Designing a minibinder against a leucine-rich repeat protein from Hevea brasiliensis

The target is the leucine-rich repeat-containing N-terminal plant-type domain-containing protein of Hevea brasiliensis.

Target sequence: MSALLSISFLWISTISLGLYYGNFNSGCSPSEREALLKFKHELKDPSNRLSSWGGNDDCCTWSGVICHNLTGHVLEPHLRTLSFEEYYPSSRFDPFSDYIFEDYEEYYMKSTFGGKISPSLLNLKHLRYFDLSNNDFQGIQIPKFLGSMGSLRYLNLSGAGFGGMVPHELAKPSIG

Starting binder sequence: MPFEPDDDWEEEDYESDSEFFEAAKEIVRANPDLQVFFPDEDGNTIVLAPDDDDDDDSLKVFVKRR

Modelled complex:
Amino acid sequence: MSALLSISFLWISTISLGLYYGNFNSGCSPSEREALLKFKHELKDPSNRLSSWGGNDDCCTWSGVICHNLTGHVLEPHLRTLSFEEYYPSSRFDPFSDYIFEDYEEYYMKSTFGGKISPSLLNLKHLRYFDLSNNDFQGIQIPKFLGSMGSLRYLNLSGAGFGGMVPHELAKPSIG
Amino acid sequence: MPFEPDDDWEEEDYESDSEFFEAAKEIVRANPDLQVFFPDEDGNTIVLAPDDDDDDDSLKVFVKRR
Repeated sequence: MSALLSISFLWISTISLGLYYGNFNSGCSPSEREALLKFKHELKDPSNRLSSWGGNDDCCTWSGVICHNLTGHVLEPHLRTLSFEEYYPSSRFDPFSDYIFEDYEEYYMKSTFGGKISPSLLNLKHLRYFDLSNNDFQGIQIPKFLGSMGSLRYLNLSGAGFGGMVPHELAKPSIG
Repeated sequence: MPFEPDDDWEEEDYESDSEFFEAAKEIVRANPDLQVFFPDEDGNTIVLAPDDDDDDDSLKVFVKRR
């Protein structure tokens, strides 16, 4: 084999290895970054829980954004609001204190997300976990496009104020 | 993988014509491996899952009481 062929094999192997390891630590894609920003833009976020979103080019560094360790793809945005039990675990606090209920109520009212759910989430092709629980989307319908997200394994809409005007029908045992 | 209830979940008969329930059914049917959670009126957690018996094209409803 000629010296030219040996050099070519070295270059091909080096390029392949660099591309592989480069993707390993490159962070989230521009498409996923833009999808998260469009999603943030359509949310009402009165306490600015998402203030870190957009500050760094790598969305995997944003607070509450969880990416795959090897590929950098977005797997989860942390969007749930804490339940009372999570905010005040019973093992650490007196559950009958009026103080802790008032403190939780203030936290809850300030922290809940609302607004609209952007279809830009469809560009998160690897999204696995999407938990909107304990928020207040003020009666909007569940976005049907969520069913098109084939990578999704967990979707929690409980306590989030989704309606279609019929939380009462789903919440009522009068089944007909 | 279909939803696999453990001892904490009870299957219940549930029918609704609401827009909310129809949207939830469409999501579950489009992605049968997806676990979708939402509340009933009493604060319990509900999961909708495809019914393996295809005769009536219905969903099973599982409830986990708090």

Every structure here, and every gain, loss or tie in binding, is computed rather than measured.

The first candidate carries E41L. The binder's Glu41 sits in a loop and has no steady contact with the target. Which way does predicted affinity move? Neither way, so the starting design remains the current lead. Leu41 reaches the target's Met165, but this new hydrophobic contact seems too peripheral to matter.

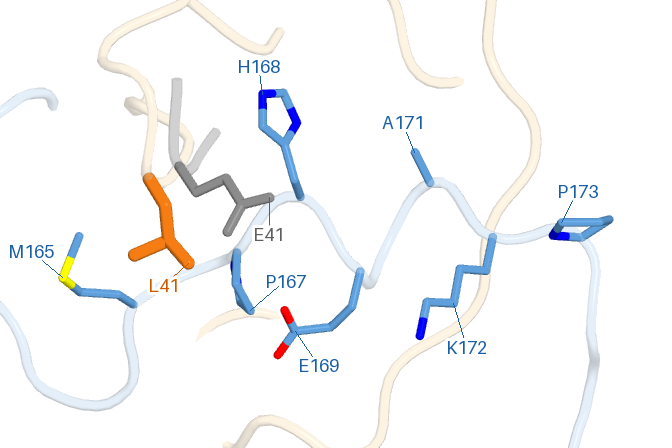
E41L near the target's Met165, Pro167 and His168, with the old side chain gray, the new one orange and target residues blue. Here and below, any dashes link polar atoms that lie close in one sampled model; the text counts only contacts that most of the models share.

The binder's Phe37 lies in its first strand, resting against the target's Tyr154 and Asn156 and forming backbone hydrogen bonds with Leu155, Leu157 and Ser158. What is the expected outcome of F37E? Probably improved binding, and this candidate becomes the current lead. Glu37 keeps those contacts, except the bond to Ser158, and adds a hydrogen bond to Tyr154. The binder's Phe20 and Val36 also gain contact with the target's Leu157, and its Ala23 with the target's Ile142. A polar side chain plausibly suits these polar neighbors, though the closer packing elsewhere may contribute too.

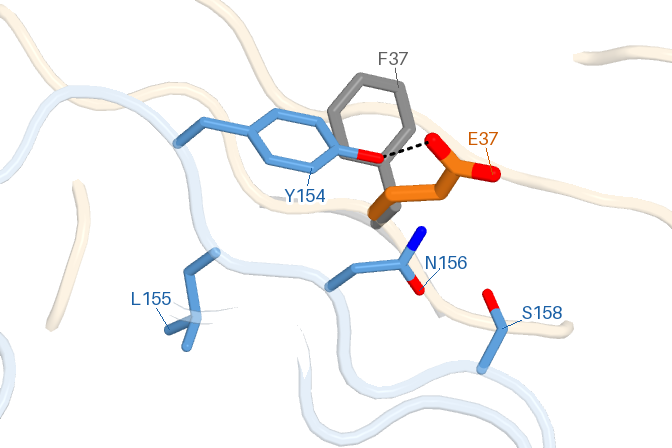
F37E beside the target's Tyr154, Leu155, Asn156 and Ser158.

In the same binder strand, Gln35 makes backbone hydrogen bonds with the target's Arg153 and Leu155. True or false: with Q35D, the binder is predicted to bind less well than the current lead. True, and by a wide margin. Asp35 keeps both bonds, but the pose shifts. The binder's Val36 loses the target's Leu157, while its Leu34 and Pro39 pick up the target's Leu155 and Met165, respectively. Aspartate is a poor strand former, which may unsettle the pairing.

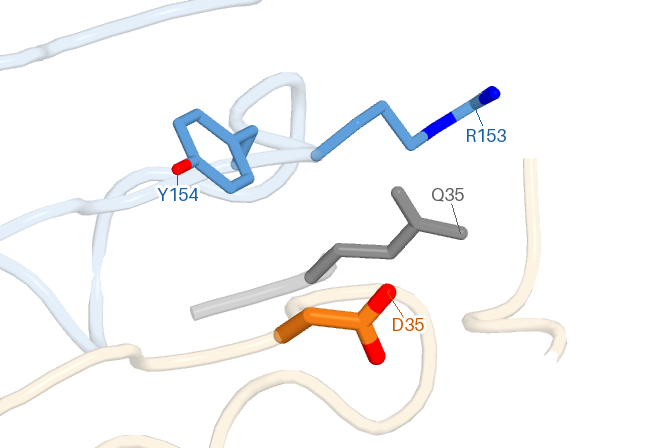
Q35D beside the target's Arg153 and Tyr154.

Ala30, in the binder's first helix, leans against the target's Gly147. In which direction does A30G shift predicted affinity? In neither, and the current lead stands. Gly30 only grazes Gly147, suggesting that the alanine methyl group contributes little.

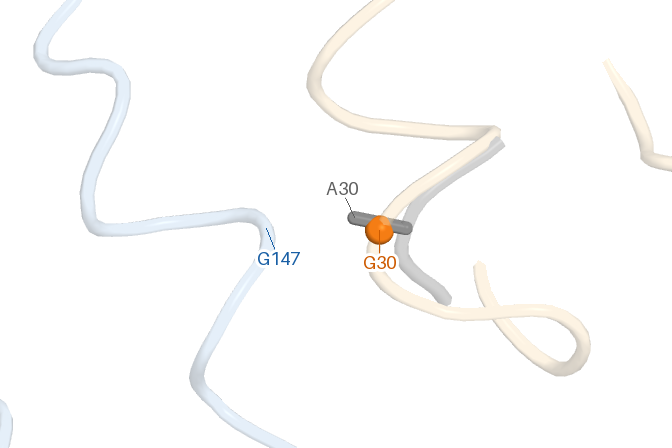
A30G opposite the target's Gly147.

The binder's Leu34, in the loop just before the strand, nestles against the target's Leu152, Arg153 and Tyr154. What should be expected of L34M? Probably diminished binding, so the substitution is dropped. Met34 trades Tyr154 for Leu155, and the binder's Ile27 loses the target's Ile142. Methionine is hydrophobic too, but its flexible, unbranched chain may fit this spot less snugly.

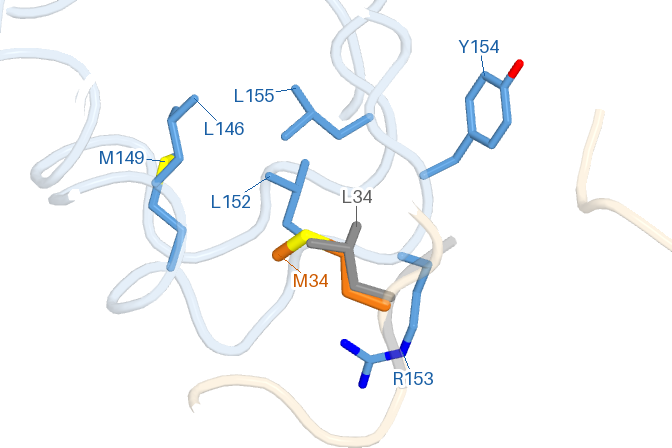
L34M among the target's Leu152, Arg153, Tyr154 and Leu155.

The next candidate combines F20I and D40L. In the binder's helix, Phe20 contacts the target's Ile142, Leu157, Phe162, Gly164 and Met165, with a backbone hydrogen bond to Gly164. Asp40, in the binder's strand, has no lasting contact. True or false: predicted binding falls below that of the current lead. True, it falls far below, and the pair is discarded. The binder can no longer be placed reliably on the target. Isoleucine may be too small to replace the ring in that hydrophobic patch, but a role for D40L cannot be excluded.

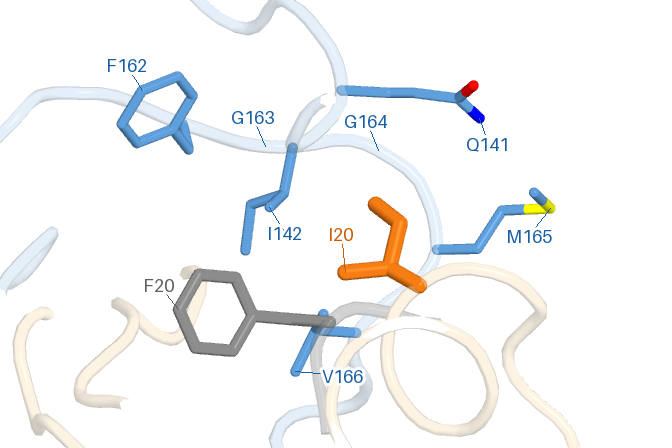
F20I near the target's Ile142, Phe162, Gly164 and Met165.

Q35P and E37T together alter the binder's strand. Gln35 bonds to the target's backbone at Arg153 and Leu155, and Glu37 at Leu155 and Leu157, while also touching Asn156 and hydrogen bonding to Tyr154. Where does predicted affinity go? Sharply downward, and the current lead stays. No convincing complex emerges. Proline lacks the backbone NH used in strand pairing, making it a likely cause, although threonine may also forfeit the bond to Tyr154 and neither substitution is tested alone.

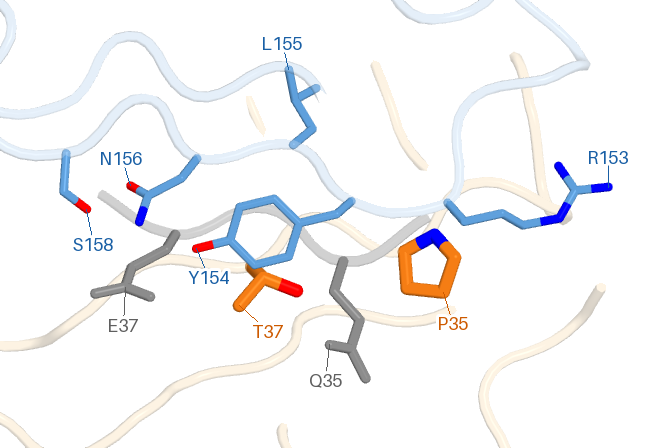
Q35P and E37T along the target's Arg153, Tyr154, Leu155 and Asn156.

L34Q changes the binder's leucine that sits against the target's Leu152, Arg153 and Tyr154. What is the expected effect on binding? Probably a severe loss, so Leu34 is retained. The binder's placement becomes uncertain, presumably because a polar amide is a poor match for this nonpolar contact. Together with the methionine result, this suggests that both hydrophobicity and shape matter here.

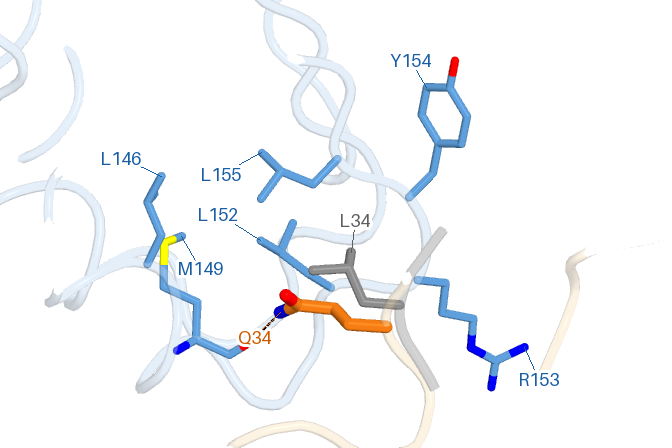
L34Q among the target's Leu152, Arg153, Tyr154 and Leu155.

Another candidate pairs D33L with R66K. The binder's loop residue Asp33 lies against the target's Arg153 and forms a salt bridge with it, while its C-terminal Arg66 makes no steady contact. True or false: the binder is now expected to bind less well than the current lead. False; it is predicted to bind better and becomes the current lead. Leu33 still touches Arg153, without the salt bridge, and Lys66 remains unengaged. Leucine may gain more from the arginine's aliphatic stem than aspartate did from its charge, but the credit belongs to the pair.

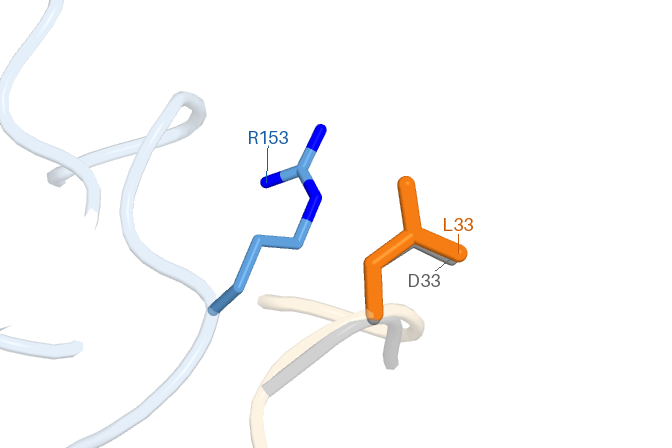
D33L next to the target's Arg153.

Asp17, in a binder loop, only brushes the target's Pro167 and His168. How does D17E shift predicted affinity? It is likely unchanged, and the substitution is not kept. Glu17 just skims Pro167, so the same charge on a longer side chain apparently finds nothing useful.

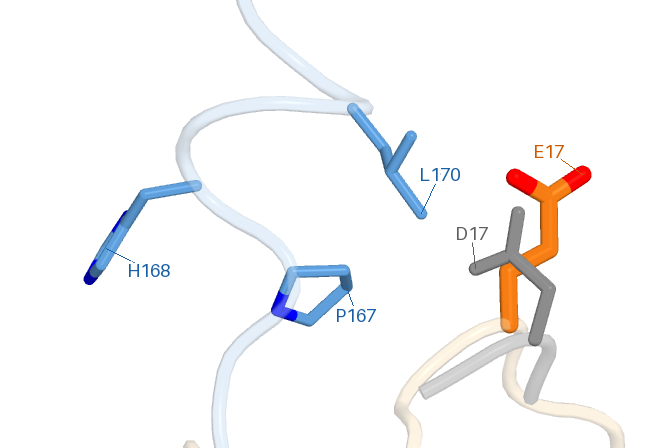
D17E near the target's Pro167, His168 and Leu170.

Pro39, in the binder's strand, touches the target's Ser158. What binding outcome is expected from P39Y? Probably an improvement, making this candidate the current lead. Tyr39 covers both Ser158 and Gly159 of the target. Meanwhile, the binder's Ser18 loses the target's Met165, and its Glu19 and Phe20 lose backbone hydrogen bonds to the target's Gly164. A broad ring lying over small residues, and perhaps the removal of proline from a strand, seem to outweigh those losses.

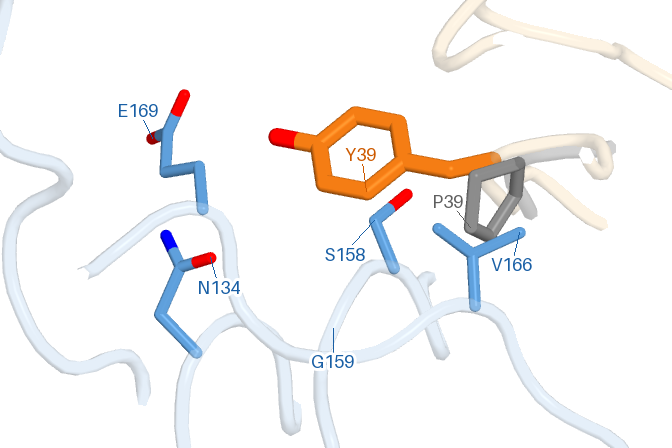
P39Y beside the target's Asn134, Ser158 and Gly159.

Q35A returns to the binder's glutamine whose backbone pairs with the target's Arg153 and Leu155. True or false: predicted binding is weaker than for the current lead. False; it is about the same, and Gln35 stays. Ala35 preserves both hydrogen bonds, though the binder's Pro2 loses the target's Tyr129. The glutamine side chain thus looks dispensable, which fits the idea that aspartate and proline interfere with the strand itself.

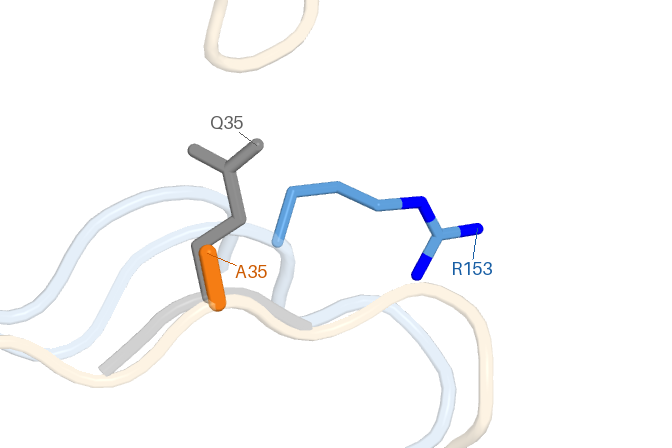
Q35A beside the target's Arg153.

Ile27, in the binder's helix, fits against the target's Ile142, Leu146 and Gly147. Which way does I27A move predicted affinity? Downward, so the current lead is unchanged. Ala27 retains only a faint contact with Gly147, and the binder's Phe20 loses the target's Gly164. Alanine is probably too short to reach the hydrophobic side chains that isoleucine meets.

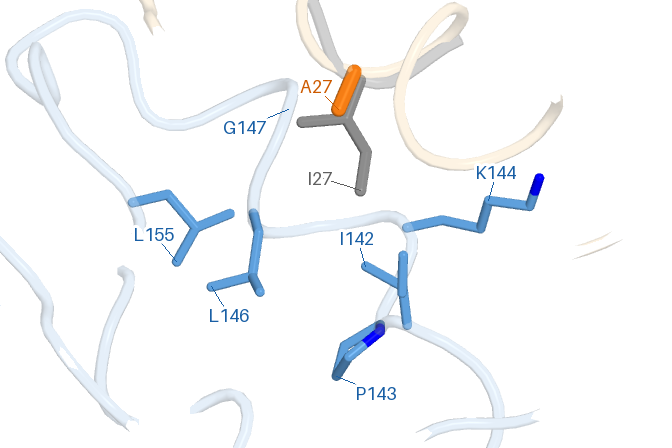
I27A facing the target's Ile142, Leu146 and Gly147.

L34F and F38Q arrive together. The binder's Leu34 contacts the target's Leu152, Arg153 and Tyr154, and its strand residue Phe38 makes a backbone hydrogen bond to the target's Ser158. What is the expected outcome? Probably much weaker binding, and neither substitution is carried forward. The modelled complex has no dependable arrangement. Phenylalanine may be too bulky for leucine's place, but losing the ring at position 38 could also destabilize the binder.

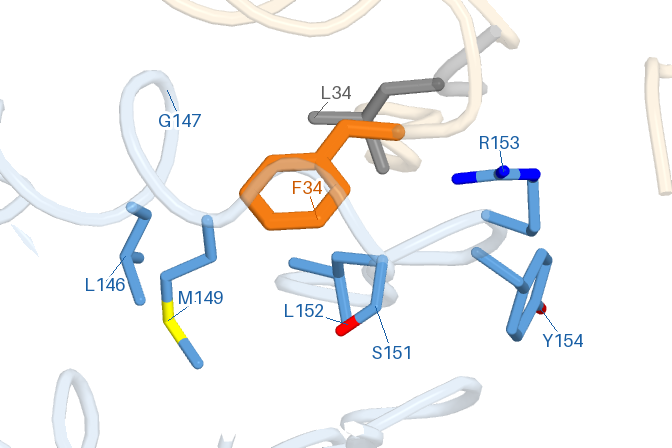
L34F, with the variant laid onto the earlier design's pose, near the target's Met149, Leu152, Arg153 and Tyr154.

F20D and E26L both change the binder's helix. Phe20 contacts the target's Ile142, Leu157, Phe162, Gly164 and Met165, whereas Glu26 hardly reaches the target's Lys144. True or false: this candidate is predicted to bind less well than the current lead. True, far less well, and it is set aside. No trustworthy binding position is found. Putting a charge into a hydrophobic patch is the likelier cause, though the effect of E26L cannot be separated.

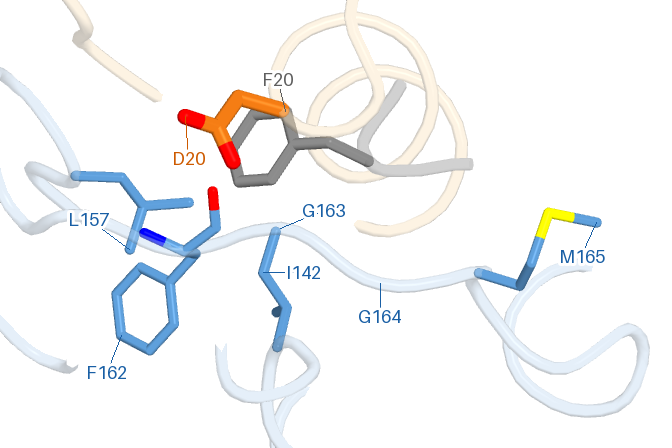
F20D among the target's Ile142, Leu157, Phe162 and Met165.

The best design overall carries D33L, F37E, P39Y and R66K. It is predicted to bind far better than the starting design, with a confidently modelled interface.

Final binder sequence: MPFEPDDDWEEEDYESDSEFFEAAKEIVRANPLLQVEFYDEDGNTIVLAPDDDDDDDSLKVFVKRK

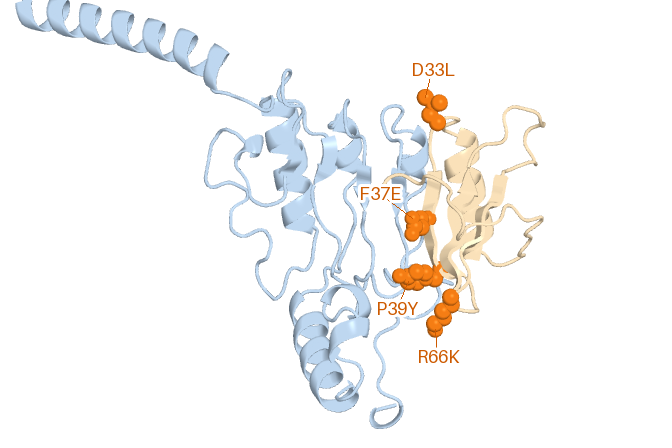
The final complex, with the target pale blue, the binder pale orange and the side chains that differ from the start shown as orange spheres.

For this target, the predictions favor a binder strand, around positions 35 to 39, that pairs with the target's backbone from Arg153 to Ser158. Binder position 35 accepts glutamine or alanine, position 37 prefers glutamate to phenylalanine beside the target's Tyr154, and position 39 prefers tyrosine to proline over the target's Ser158 and Gly159.

They also favor hydrophobic anchors on the binder: Ile27 against the target's Ile142 and Leu146, Leu34 against its Leu152 to Tyr154, and probably Phe20 in the patch around its Leu157 and Phe162. Leucine at binder position 33 looks useful, though it is tested only alongside R66K. The substitutions tried at binder positions 17, 30 and 41 make little difference. The predictions argue against aspartate at 35, shrinking Ile27 and replacing Leu34. On the less certain evidence of paired substitutions, they also discourage proline at 35 and a smaller or charged side chain at 20.